Researcher: The target is a CDI immunity protein domain-containing protein from a marine sediment metagenome: MGLEKRKFMTVGQIDATGVRGPHEKELDDISKAKYPIFVNLNKEKLNKIVTEELGGKIENIGFNEDWAITMEMFPEVNIHLAYSYFGDEFGDGIEAEFKCYFSGERVWWVPGEDSATYIDIIMDFMERMIKGKDPFEKSYNKLTDLMKKVLIQDDEHY

The starting binder is a nanobody, numbered sequentially along its chain: QVQLQESGGGLVQAGGSLRLSCAVSGSLSDFKRVGWYRQAPGKQREFVASIYNDGSTKYRDSVKGRFTISRDNAKNTVYLQMNSLKPEDTAVYYCNARPNFFYGDPPNAQYWGQGTQVTVSS

Predicted structure:
Amino acid sequence: MGLEKRKFMTVGQIDATGVRGPHEKELDDISKAKYPIFVNLNKEKLNKIVTEELGGKIENIGFNEDWAITMEMFPEVNIHLAYSYFGDEFGDGIEAEFKCYFSGERVWWVPGEDSATYIDIIMDFMERMIKGKDPFEKSYNKLTDLMKKVLIQDDEHY
Amino acid sequence: QVQLQESGGGLVQAGGSLRLSCAVSGSLSDFKRVGWYRQAPGKQREFVASIYNDGSTKYRDSVKGRFTISRDNAKNTVYLQMNSLKPEDTAVYYCNARPNFFYGDPPNAQYWGQGTQVTVSS
Repeated sequence: MGLEKRKFMTVGQIDATGVRGPHEKELDDISKAKYPIFVNLNKEKLNKIVTEELGGKIENIGFNEDWAITMEMFPEVNIHLAYSYFGDEFGDGIEAEFKCYFSGERVWWVPGEDSATYIDIIMDFMERMIKGKDPFEKSYNKLTDLMKKVLIQDDEHY
Repeated sequence: QVQLQESGGGLVQAGGSLRLSCAVSGSLSDFKRVGWYRQAPGKQREFVASIYNDGSTKYRDSVKGRFTISRDNAKNTVYLQMNSLKPEDTAVYYCNARPNFFYGDPPNAQYWGQGTQVTVSS
């Protein structure tokens, strides 16, 4: 007896069943922006970040990808980020891509309109861990600047 | 160590055909992608064609419809059938292979053959 196969869904497939919006383009744009952080990434460092920092695993999910990151988004909903490296095969300067899939019994609960934001946050977090920076440093600095402006309020008074 | 051996190059007249072979010293199933690159004198190496372990293929636009890449897992060999050859196809053709991520060391490892000369006379 084999294990039951997981069913993998794209955001476009989820959208077609009632979740709205053409979010595949947003995910493609994230892929184009972020794939470079992985092109020369060491396997041991990638595995450490995924397993120890994100609570996920690295596996193959059957789409002829080089590797995929699997993470639990919610109970019974997993996100799969599938990475494929092409090098210069397309001649367009784009060497790699990510594709995003979802699996689990609650996959229909995925809010398609928020999936790109969620993936973008994950990718930003990973990029900062790979480069050795605090993933939330920009957010703190921006909030601190706003708080400073509010408290000072130009000149003074009172 | 992984070794790639090209064969099948030679001299052919324009409009002719050649079939290149790339024999892999290990199991072809350990490679996600095997393909062909070429380099003409004084030019940069350029992609020609690739075949993935799922059977999917990719081609440089200038060779689409003329070249066909295929694989034989039993012989651990990848073939490039080149038809309707043109003088601009003259180059040294190199076999290139990328292992599956879990089998490669380092993770972006690429292996190159020594090349085989293809010369197309007008």

Where does it sit?

Modeller: Its CDR3 lies across the target's helical V39, K43 and L46 and strand residues I58, D66, W67 and Y85. CDR1, CDR2 and the framework meet target loops around N64 and D88 to F90. All structures and binding effects here are computed, not measured.

Researcher: The binder's D54, in CDR2, hydrogen-bonds to and rests against the target's N64. Is D54E an upgrade?

Modeller: No, a predicted downgrade, with no reliable pose. Glutamate keeps the charge, so its extra length may be the problem.

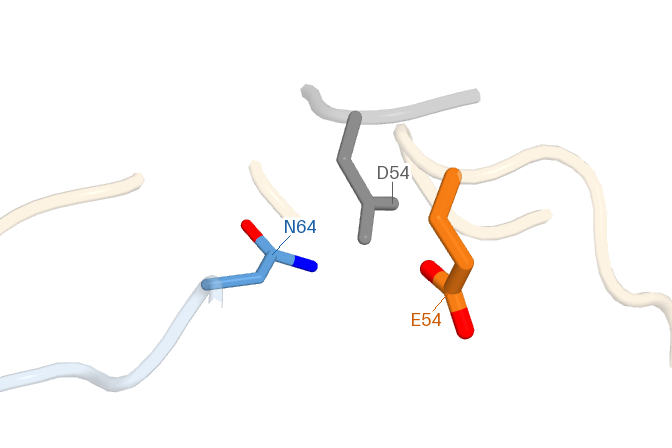
D54E beside the target's N64, with the old side chain gray, the new one orange and target residues blue. Throughout, dashed lines are the polar contacts of just the one model drawn; the discussion ignores those that don't recur across predictions.

Researcher: F101, in CDR3, packs against the target's K43, L46 and W67. Is the F101H variant going to bind worse?

Modeller: Yes, far worse in the prediction, and its placement is uncertain. Histidine is probably too polar for this greasy patch.

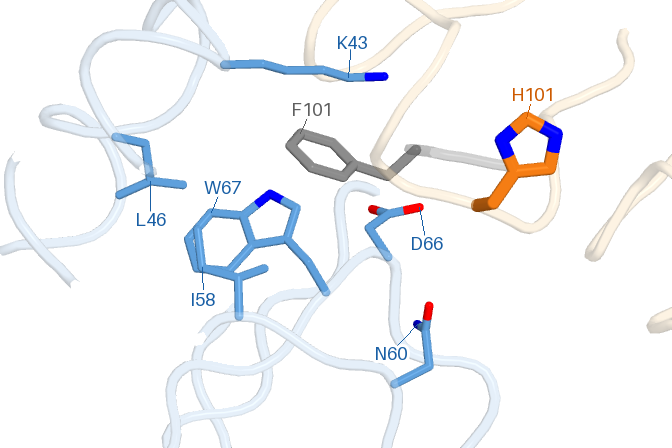
F101H with the target's K43, L46 and W67.

Researcher: P107, in CDR3, touches the target's N42 and K43. Say we swap in P107R. Gain, loss, or no real change?

Modeller: A predicted loss, without a dependable pose. Arginine may loosen the loop, and it brings positive charge toward the target's K43.

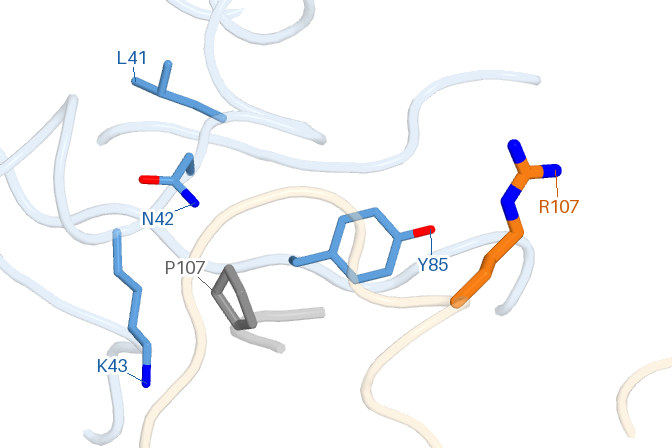
P107R, laid onto the earlier pose, with the target's L41, N42, K43 and Y85.

Researcher: Back at F101, against the target's K43, L46 and W67, would F101L be a step backward?

Modeller: Yes, computed binding worsens sharply and no pose is convincing. Leucine is hydrophobic too, so the ring's size and flat face probably matter.

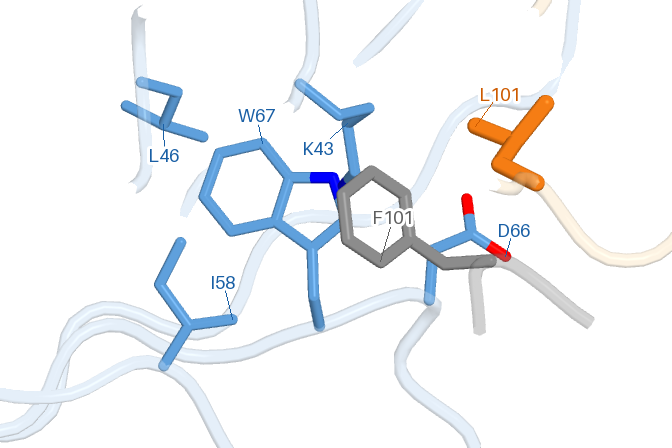
F101L with the target's K43, L46 and W67.

Researcher: Does D54Y, replacing the aspartate that bonds to the target's N64, improve on the current lead?

Modeller: No, it's a large predicted downgrade, with no settled pose. Both longer replacements fare badly, suggesting limited room.

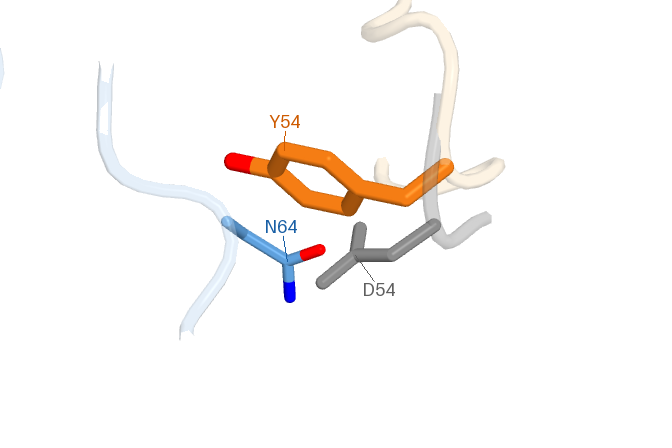
D54Y beside the target's N64.

Researcher: N108, in CDR3, touches the target's V39 and hydrogen-bonds to its backbone and to N40. Will N108I bind worse?

Modeller: Yes, it's expected to be much worse, and it can't be placed reliably. Isoleucine's side chain cannot hydrogen-bond, a likely cost here.

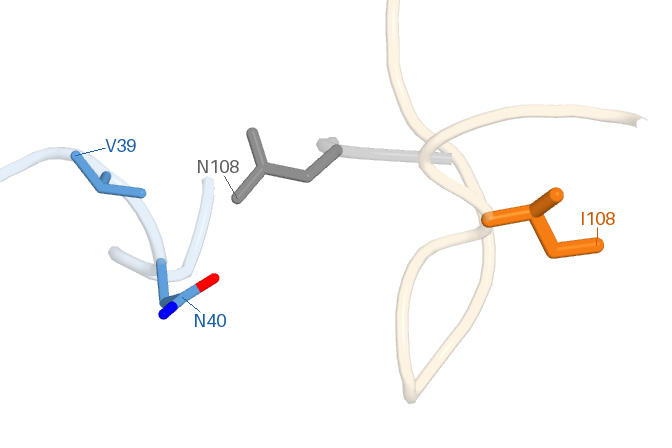
N108I, laid onto the earlier pose, with the target's V39 and N40.

Researcher: Suppose F101I replaces the ring against the target's K43, L46 and W67. Gain, loss, or neither?

Modeller: A predicted loss, milder than with histidine or leucine, though the pose is again uncertain. None of these seems to match phenylalanine's broad nonpolar face.

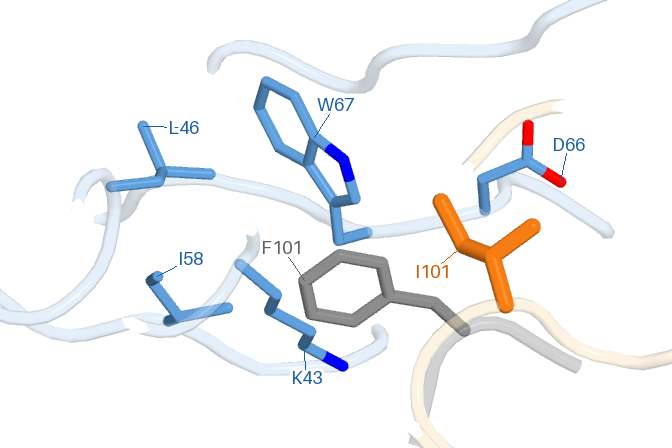
F101I with the target's K43, L46 and W67.

Researcher: R98, in CDR3, forms a salt bridge with the target's D66 and leans on Y85. Would R98I set us back?

Modeller: Yes, modelled binding weakens and no clear pose emerges. This acidic area probably favors the positive charge that isoleucine lacks.

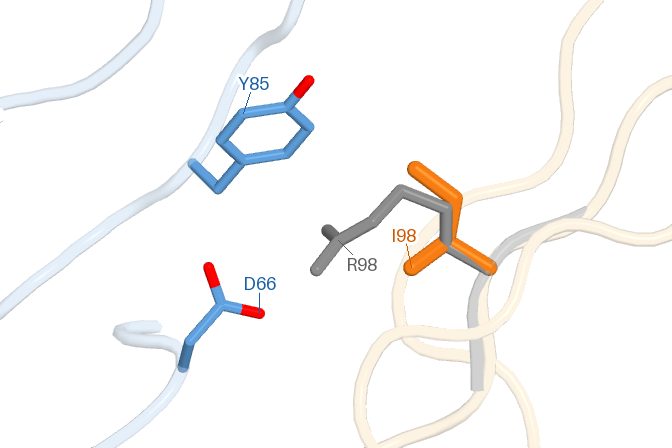
R98I, laid onto the earlier pose, with the target's D66 and Y85.

Researcher: Is N108Y an upgrade, replacing the asparagine bonded to the target's V39 and N40?

Modeller: Yes, a predicted upgrade, and it becomes the current lead. Tyrosine packs against the target's V39, Y83 and Y85 and hydrogen-bonds to W67, while the binder's P107 gains contact with N40. Wider packing with a polar anchor plausibly outweighs the lost bonds.

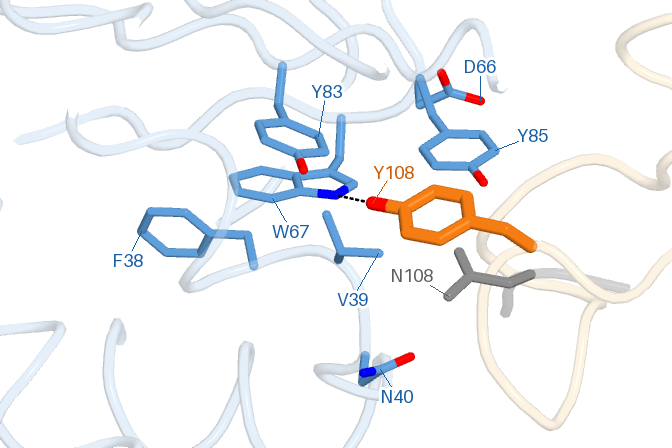
N108Y with the target's V39, N40, W67, Y83 and Y85.

Researcher: In that lead, CDR3's F102 lies against the target's I58 and W67. Is F102L going to bind worse?

Modeller: Yes, worse by prediction, with no trustworthy pose. Leucine probably covers these hydrophobic residues less well than a ring.

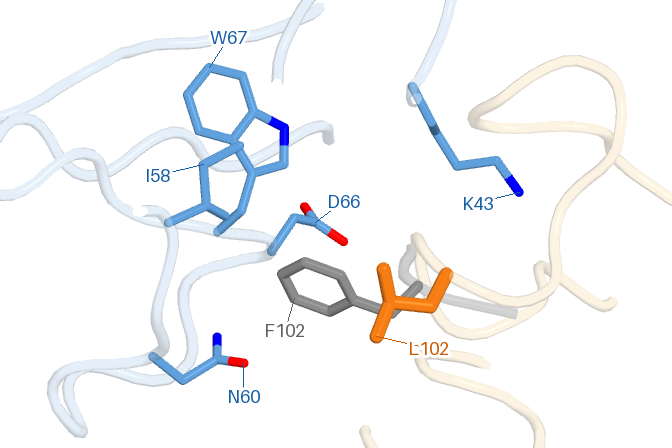
F102L with the target's K43, I58 and W67.

Researcher: K32, in CDR1, touches the target's N64 and hydrogen-bonds to its side chain and to the backbones of N64 and E65. Is K32F a gain, a loss, or no real change?

Modeller: A computed loss. Phenylalanine only rests on the target's D66. The binder's R33 gains a bond to Y85's backbone, but its D54 and P107 lose their packing against N64 and N40, respectively. Giving up lysine's hydrogen bonds is the likely cost.

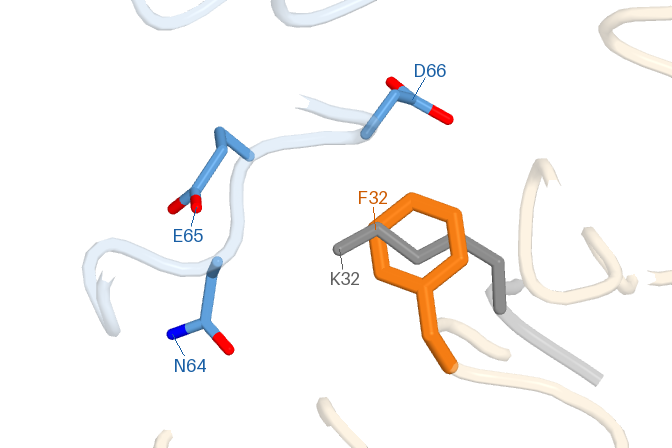
K32F with the target's N64, E65 and D66.

Researcher: Y108 contacts the target's V39, Y83 and Y85 and bonds to W67. Would Y108S be a step backward?

Modeller: No, a predicted step forward, so this candidate is now the current lead. Serine restores the hydrogen bonds to the target's V39 backbone and N40, and touches V39 and Y85. The binder's R98 moves its salt bridge from D66 to E89, F101 gains N42, F102 gains E59, and P107 leaves N40 and L41. A small hydroxyl side chain may let the loop settle better, though the contacts don't single out a cause.

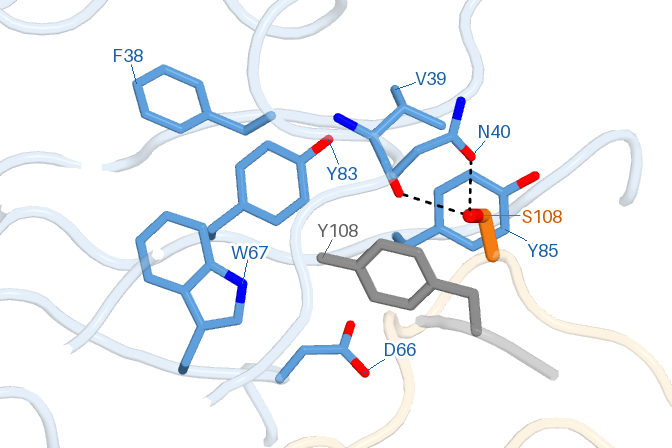
Y108S with the target's V39, N40, W67, Y83 and Y85.

Researcher: Y103, in CDR3, has no consistent contact with the target. Is Y103E an upgrade?

Modeller: No, a steep predicted downgrade. Glutamate just grazes the target's K43, and the binder's R98 loses its salt bridge to E89. Direct contacts don't explain so large a drop; tyrosine may support the loop's shape.

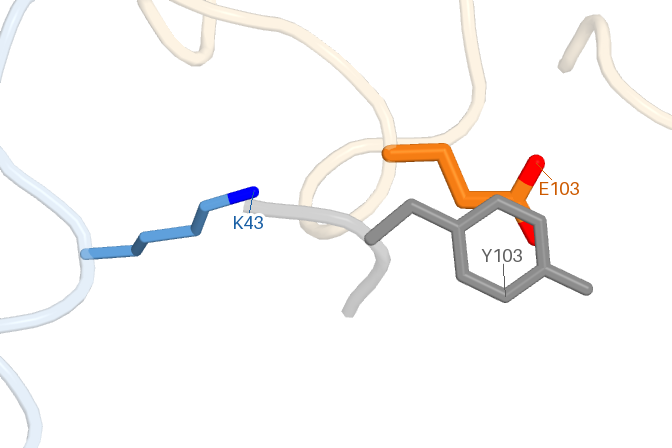
Y103E near the target's K43.

Researcher: K32 now touches the target's N64 and D66, bonding to N64's side chain and backbone. Will K32H bind worse?

Modeller: No, it's predicted to bind better, and it becomes the current lead. Histidine keeps the packing on N64 and the bond to its backbone, which phenylalanine cannot make. That may distinguish the two rings, but the contacts don't explain why histidine beats lysine.

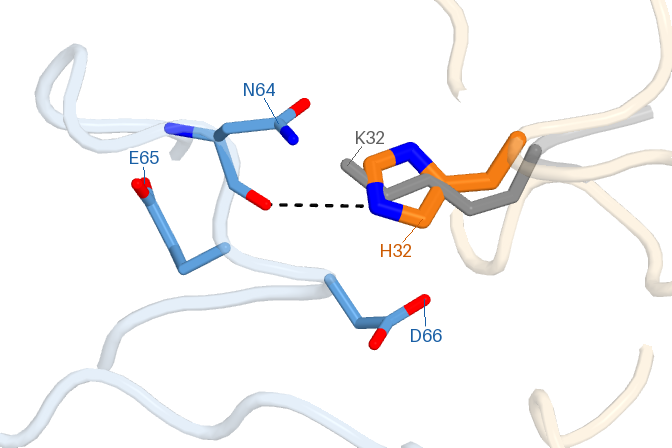
K32H with the target's N64, E65 and D66.

Researcher: Y52, in CDR2, hydrogen-bonds to the target's E89. Say we make Y52N. Gain, loss, or no real change?

Modeller: A heavy predicted loss, leaving the pose unresolved. Asparagine can donate a hydrogen bond but is probably too short to reach E89.

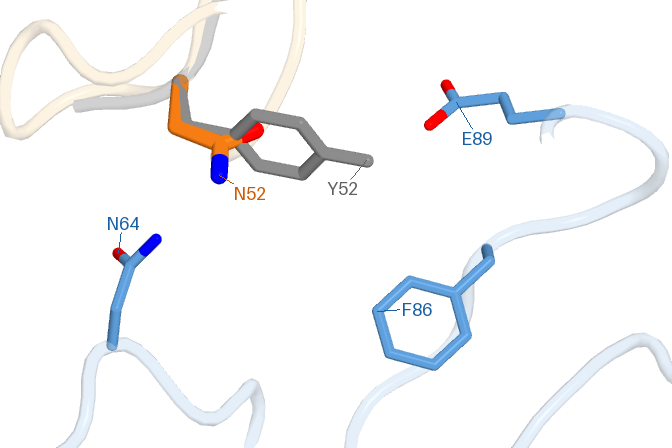
Y52N, laid onto the earlier pose, with the target's N64, F86 and E89.

Researcher: Which design comes out best?

Modeller: The one carrying K32H and N108S, the latter reached by way of tyrosine. It has a confidently modelled interface and is predicted to bind far better than the start: QVQLQESGGGLVQAGGSLRLSCAVSGSLSDFHRVGWYRQAPGKQREFVASIYNDGSTKYRDSVKGRFTISRDNAKNTVYLQMNSLKPEDTAVYYCNARPNFFYGDPPSAQYWGQGTQVTVSS

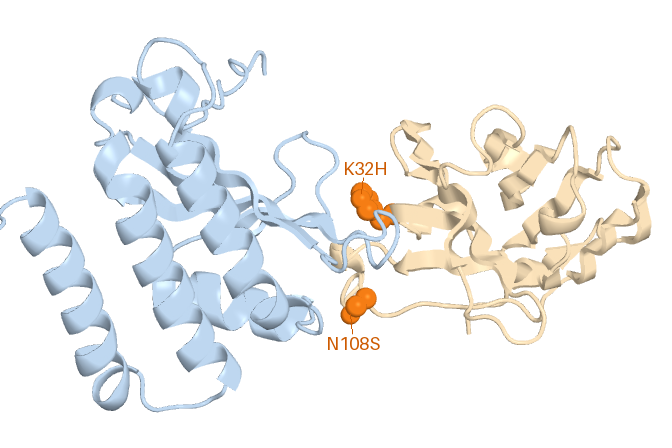
The final complex, target pale blue and binder pale orange, with side chains that differ from the start as orange spheres.

Researcher: So what does this target want from a binder?

Modeller: The predictions favor phenylalanines at binder positions 101 and 102, covering the target's K43, L46, I58 and W67. Around the target's E89, they favor R98's positive charge and Y52's long reach; the binder's R33 also pairs with E89, though no swap tests it. Position 108 does best with serine bonding to V39 and N40, and the target's N64 is best met by histidine at 32 and a short aspartate at 54. They also favor keeping P107 and Y103, possibly for loop shape.

They argue against smaller or more polar replacements for those phenylalanines, longer side chains at 54, a shorter one at 52, purely nonpolar residues at 32, 98 or 108, and charged ones at 103 or 107.